Student: The target is a lipocalin-like domain-containing protein from Flavobacterium.

Target sequence: MKKFKFLAMAIIASVAFSCSSDSDSGPAPTIVGKWNLSKTVSTVAGATDTQPYTDNEVGCDKDYVEFVTGGTLKNIVFFKNAQSICTEDAGEQGTWTQANNALNITGGEFEGTYQVAKLSNSELRITASSTVGGAPVTVTYYFNKAS

Starting minibinder: QSEIERLLRYLRFFRFFGEIYQFLARLLDEDDDDDDDDNEILYRIIKRLRRIIDRAFEIIDRFLKRNFGGSSFPFRRIKRKLDHLFDRLEELLR

A model of the two together, with the target as the first chain:
């Protein structure tokens, strides 16, 4: 697969997959489980900036976050050590609580207050909002369910 | 006013850090290094680049925490990933 086609497909496919994979049947989806960050979308005074997550180590498992029943949030990355062996870095754990669409995380890389903008069996979006210099700013993290 | 311009500048560095990660990861995956006589120079360049990135990260992270009231994910995640790549590069070039 050519790198150019893959990059273009990832950008367009992320939007298309979000639209087409929202419908599910069965029990209500839950935030509990493992999620892979696919991109970060920021809005600054109405202007949009999209940053794909391209930092997964080739040949290793994808970096993930895990919302654990009971309120632990794990912040797992994988890296190759000096011997080129895939190694887990568990990072700093956080804790999480959720009430409806309000998500609060204490500790770790994800510390903050969020709204759950989308949750399905395959996708999670969480949005942090603030005001910077009098202008509204949002940051939305797009996650895909980890396999 | 100037805080918005600072935020926009920091978002560009955020994208740049992701690009640096991809570049360093590819550099480490290639076996065909056909010139080892400049490893000391490359090591010094890598350490200087790392110091610049560390300084930029501290400034940006502090700004984001102050203005967003919390974590700068995925900015901190990217930094953690970069530190692993720099650790590996510095060990291989030492």
């Amino acid at each position: 697969m050519k790198k150019f086609k893959f990059l273009a497909m990832a950008i367009i496919a992320s939007v298309a997959f979000s639209c087409s994979s929202d419908s599910d049947s069965g029990p209500a989806p839950t935030i509990v489980g493992k999620w892979n960050l696919s991109k970060t979308v920021s809005t600054v005074a109405g202007a949009t900036d999209t940053q794909p997550y391209t930092d997964n180590e080739v040949g290793c498992d994808k970096d993930y976050v895990e919302f654990v029943t009971g309120g632990t949030l794990k912040n797992i990355v994988f890296f190759k050590n000096a011997q080129s062996i895939c190694t887990e870095d568990a990072g700093e754990q956080g804790t999480w609580t959720q009430a409806n669409n309000a998500l609060n995380i204490t500790g770790g890389e994800f510390e903050g207050t969020y709204q759950v903008a989308k949750l399905s069996n395959s996708e999670l979006r969480i949005t942090a909002s603030s005001t910077v210099g009098g202008a509204p700013v949002t940051v939305t993290y797009y996650f895909n369910k980890a396999s | 006013q100037s805080e918005i311009e600072r935020l926009l500048r920091y978002l560009r560095f955020f994208r740049f850090f992701g690009e640096i990660y991809q570049f360093l990861a590819r550099l480490l995956d290639e076996d065909d290094d056909d010139d080892d006589d400049d490893n000391e120079i490359l090591y010094r360049i890598i350490k200087r680049l790392r110091r610049i990135i560390d300084r930029a990260f501290e400034i940006i992270d502090r700004f984001l925490k102050r203005n967003f009231g919390g974590s700068s994910f995925p900015f901190r995640r990217i930094k953690r990933k970069l530190d692993h790549l720099f650790d590996r590069l510095e060990e291989l070039l030492r």

Tutor: Nothing here has been made or tested, so all structures and outcomes are predictions.

Student: I'm thinking about R88F in the binder's helix 3. R88 lies against target K80 and N81 and hydrogen-bonds to S84 and the N81 backbone. Worth it?

Tutor: Probably not; binding is predicted to fall sharply. F88 touches only target A82. Its ring cannot replace arginine's hydrogen bonds, which likely matter at this polar patch.

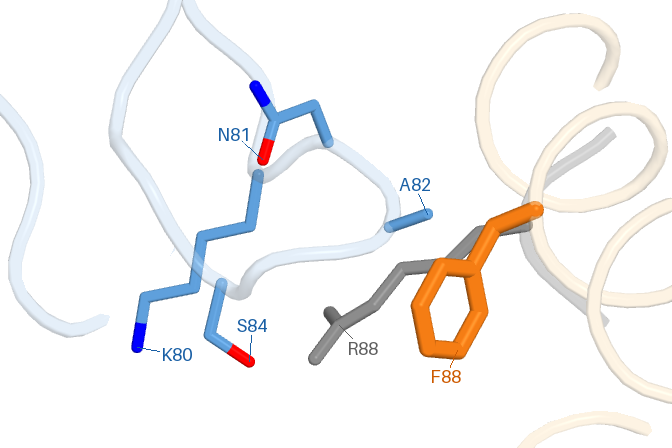
R88F near target K80, N81, A82 and S84, with the old side chain gray, the new one orange and target residues blue. Dashes in these pictures mark polar contacts in a single prediction; the text counts only contacts that most of the models share.

Student: Binder L11, in helix 1, rests on target S42. Does L11I improve predicted binding over the template, our best design so far?

Tutor: No, it is on a par, so leucine stays. I11 keeps S42 and adds contact with target D49 and a backbone hydrogen bond to Q51. Either hydrophobic shape seems to fit.

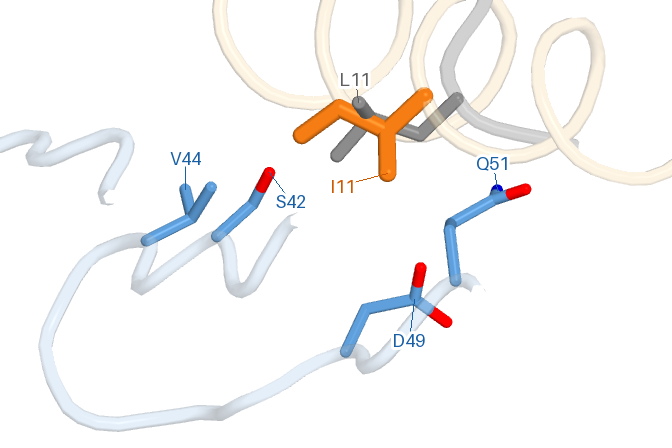
L11I near target S42, V44, D49 and Q51.

Student: Binder S72 grazes target E109 and Y141, F73 packs against F110 and Y141, and R80 forms salt bridges with D89 and E109. Is the S72N, F73M, R80S candidate predicted to bind more strongly?

Tutor: No, it appears far weaker. It has no reliable modelled placement, so its contacts are unknown. Losing an aromatic ring and a positive charge could both hurt, but the swaps cannot be judged separately.

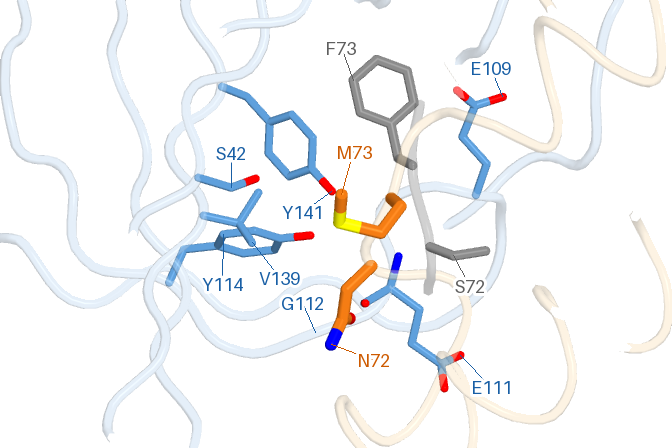
F73M and S72N near target E109, Y114, V139 and Y141.

Student: Binder K81 forms a salt bridge with target D63, touches V77 and hydrogen-bonds to the D55 and F78 backbones. Is K81M worthwhile?

Tutor: Probably not; a large loss of binding is predicted. M81 keeps only V77. Methionine has similar reach but no charged tip, which this acidic site seems to need.

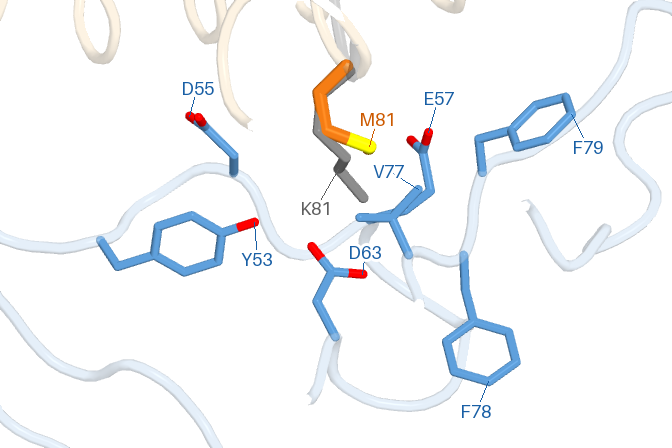
K81M near target D55, D63, V77 and F78.

Student: Binder S71, in helix 3, only brushes target E109, F110 and E111. Does S71F improve on the template?

Tutor: Yes, predicted binding improves, and this becomes the template. F71 settles against target S42 and V139, probably covering strand surface that serine cannot. Elsewhere, binder F68 gains contact with target A128 and S129, while binder R77 loses its salt bridge to E109.

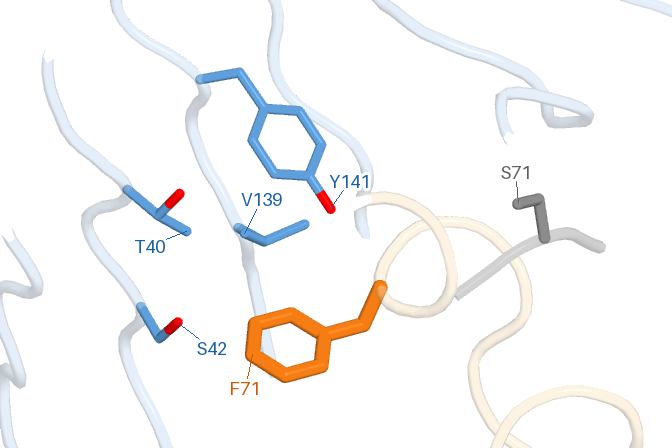
S71F near target T40, S42, V139 and Y141, with the old binder laid onto the new pose.

Student: Binder Y21 lies against target D55 and hydrogen-bonds to E57. Is Y21K predicted to bind more strongly?

Tutor: No, it appears comparable, so tyrosine stays. K21 forms a salt bridge with D55 but gives up the E57 bond, perhaps an even trade.

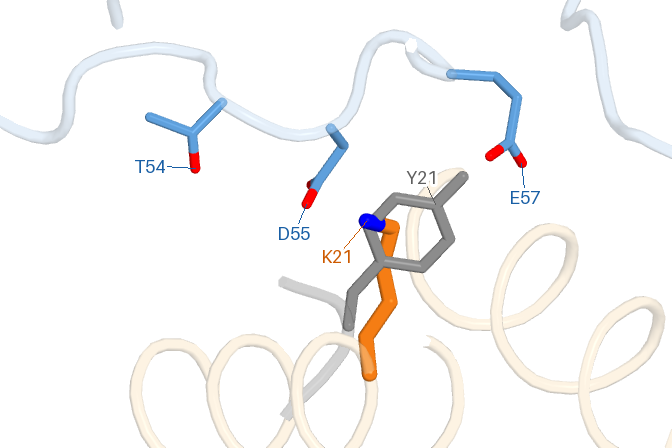
Y21K near target T54, D55 and E57.

Student: How about R77K? Binder R77 touches target V77 and hydrogen-bonds to Y53, N75 and the Y64 backbone.

Tutor: Probably not; binding is predicted to fall. K77 keeps the N75 bond and touches target Y53, D63 and V77, but loses the bonds to Y53 and Y64. The charge is unchanged, so arginine's broad, branched tip is probably what counts.

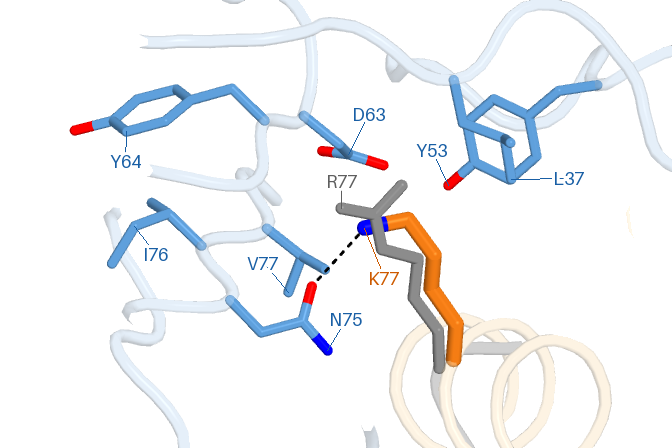
R77K near target Y53, D63, Y64, N75 and V77.

Student: Binder G70 hydrogen-bonds through its backbone to target Y141. Does G70D beat the template?

Tutor: No, predicted binding declines. D70 keeps that bond, adds one to the target's T113 backbone and meets G112, Y114 and A128. Those gains don't explain the decline; partly burying a negative charge near the target's glutamates may be costly.

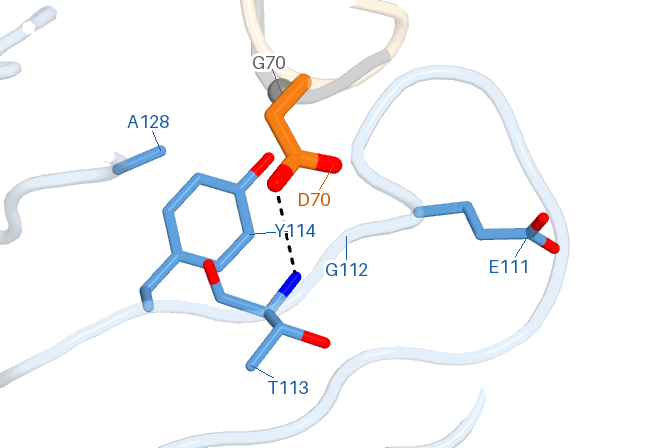
G70D near target E111, G112, T113, Y114 and A128.

Student: Binder G18 barely reaches target D55, and P74 sits against Y141. Is G18S with P74M predicted to bind more strongly?

Tutor: Yes, it appears stronger, and both swaps enter the template. S18 hydrogen-bonds to target T54 and D55, while M74 reaches T40. Replacing glycine and proline may also steady the helices. Either swap, or both, could be responsible.

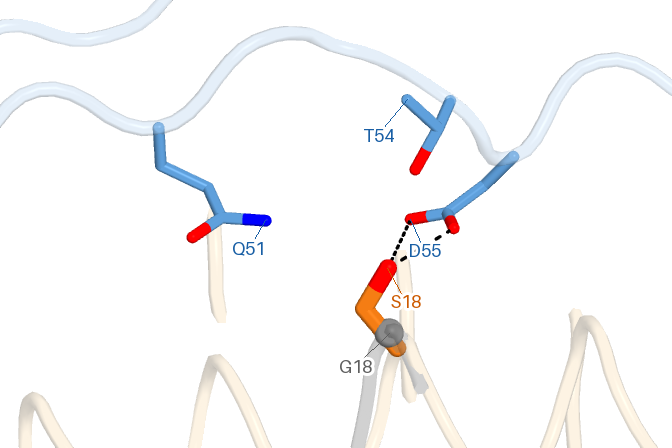
G18S near target Q51, T54 and D55.

Student: Binder E3 hydrogen-bonds to the target's G133 backbone, K81 pairs with D63, and L92 grazes A82. Worth trying E3A, K81Y and L92I together?

Tutor: Probably not; predicted binding drops steeply. A3 loses its bond and I92 makes no lasting contact. Y81 keeps lysine's backbone partners, touches target F79 and hydrogen-bonds to D63, but cannot form a salt bridge. The missing charge is a suspect, as with K81M, though the other swaps may contribute.

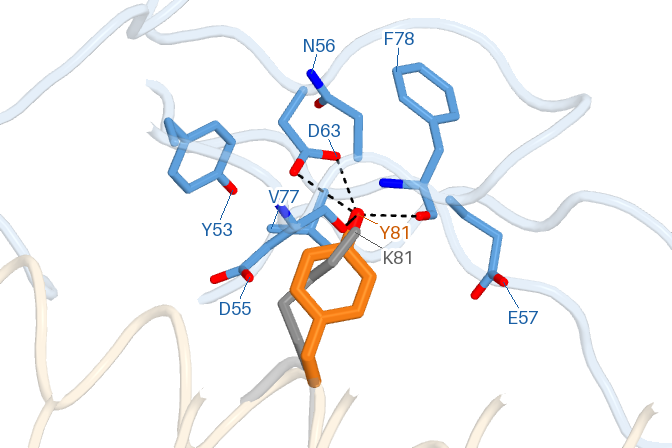
K81Y near target D55, D63, V77 and F78.

Student: Binder F71 now lies across target S42, V137 and V139. Compared with the template, does F71K bind better?

Tutor: No, binding is predicted to decline. K71 has only a backbone hydrogen bond to target Y141, and the packing is gone. The valines probably prefer a hydrophobic ring to a flexible, charged chain.

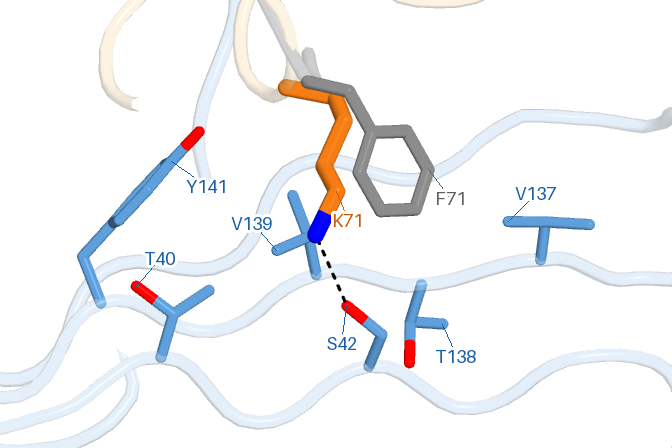
F71K near target S42, V137, V139 and Y141.

Student: Binder K81 pairs with target D63, E91 rests on A82, and L92 just brushes it. Is the K81Q, E91N, L92A candidate predicted to bind more strongly?

Tutor: No, it appears much weaker. N91 hardly reaches A82, and A92 has no stable contact. Q81 hydrogen-bonds to target D63 and the D55 and F78 backbones. The swaps aren't separable, but every neutral replacement for K81 so far accompanies a large predicted loss, suggesting hydrogen bonds cannot substitute for its charge.

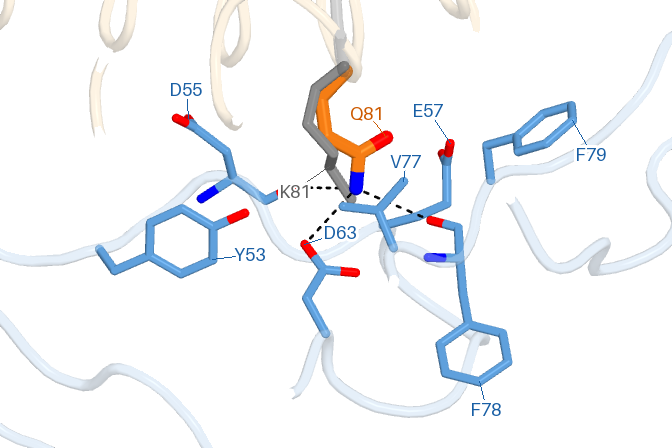
K81Q near target D55, D63, V77 and F78.

Student: I'm considering F14H, Q22H and F68A. Binder F14 touches target Q51, Q22 hydrogen-bonds to T54, and loop residue F68 covers A128 to S130 and V137 to V139. Worth it?

Tutor: Probably, yes. A gain in binding is predicted, and this becomes the template. H14 hydrogen-bonds to target Q51, and H22 to T54 and D55, while A68 only skims S130 and V132. The histidines may suit this polar stretch well enough to offset the lost packing, but no swap can be credited alone.

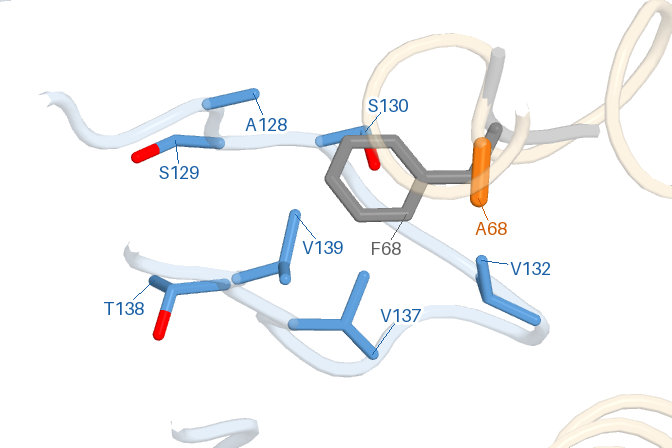
F68A near target A128, S130, V137 and V139.

Student: Binder I4 touches target V44, A45, V132 and A135; F71 covers S42 and V137 to V139; F73 contacts V65, N75, E109, F110 and Y141. Does combining I4L, F71Y and F73Q improve on the template?

Tutor: No, predicted binding declines greatly. L4 keeps only V44 and A135, and Q73 only F110 and Y141. Y71 retains most of its packing and hydrogen-bonds to the target's T138 backbone. Thinner packing at binder positions 4 and 73 is a plausible cause, leaving tyrosine's own effect unknown.

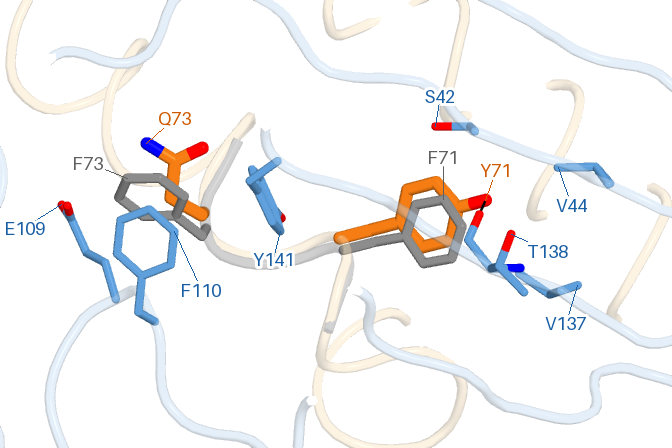
F71Y and F73Q near target S42, F110, V137, T138 and Y141.

Student: Binder D61, in helix 2, has no regular target contact. Is D61F predicted to bind more strongly?

Tutor: No, it appears comparable, so aspartate stays. F61 has no such contact either, and a ring probably adds little when out of the target's reach.

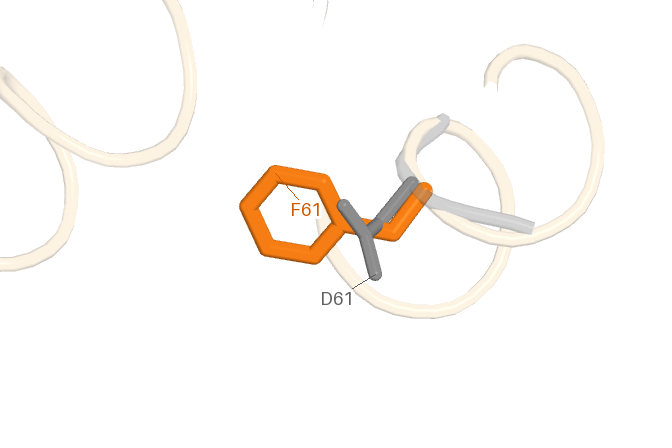
D61F, with no target residue close enough to draw.

Student: What about L7N, F73L and R80F? Binder L7 rests on target V44 and V137, F73 on the patch around F110 and Y141, and R80 pairs with D89 and E109.

Tutor: Probably not; binding is predicted to fall a long way. The binder shifts position. N7 touches target V132 instead, L73 meets F110, Y114 and Y141, and F80 lies on V77, A90 and G91 without salt bridges. Lost charge pairing and poorer hydrophobic fit are likely causes, though their shares are unknown.

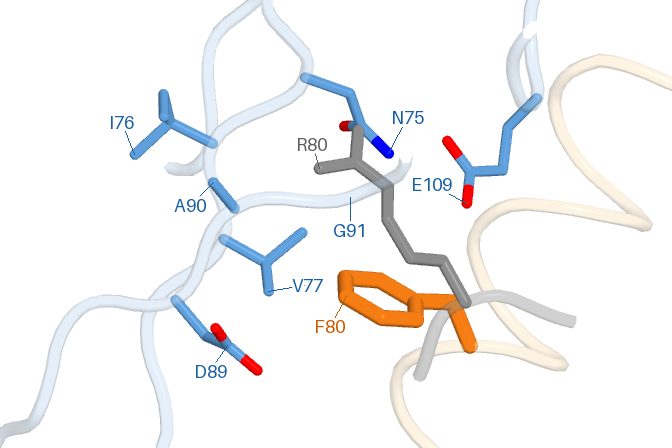
R80F near target V77, D89, A90, G91 and E109.

Student: Which design comes out best overall?

Tutor: The template carrying S71F, G18S, P74M, F14H, Q22H and F68A. It is predicted to bind far better than the start, with a confidently modelled interface.

Final sequence: QSEIERLLRYLRFHRFFSEIYHFLARLLDEDDDDDDDDNEILYRIIKRLRRIIDRAFEIIDRFLKRNAGGFSFMFRRIKRKLDHLFDRLEELLR

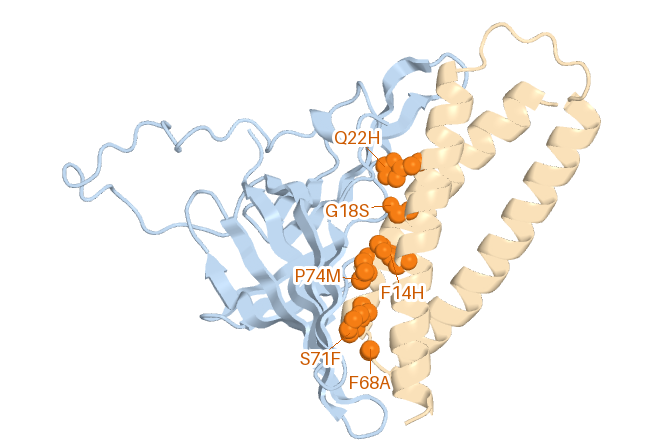
The final complex, with the target pale blue, the binder pale orange and side chains that differ from the start as orange spheres.

Student: So what does this target want from a binder?

Tutor: The predictions favor positive, hydrogen-bonding side chains along binder helix 3: lysine at 81 for target D63, arginine at 77 for Y53 and N75, and arginine at 88 for N81 and S84. Binder R80 pairs with target D89 and E109 and looks worth keeping, though it is never swapped alone.

They also favor hydrophobic cover on the target's strands, most clearly phenylalanine at binder position 71 over target V137 and V139. Binder F73 against target F110 and Y141, M74 against T40, and I4 and L7 against V44 fit that picture, on evidence from combined swaps only. The same caveat applies to polar H14, S18 and H22 in binder helix 1, which face target Q51, T54 and D55.

Binder positions 11, 21 and 61 tolerate the swaps tried, without predicted gain. The predictions argue against neutralizing binder K81, replacing R77 with lysine or R88 with phenylalanine, and placing aspartate at 70 or lysine at 71, even when a swap brings new contacts.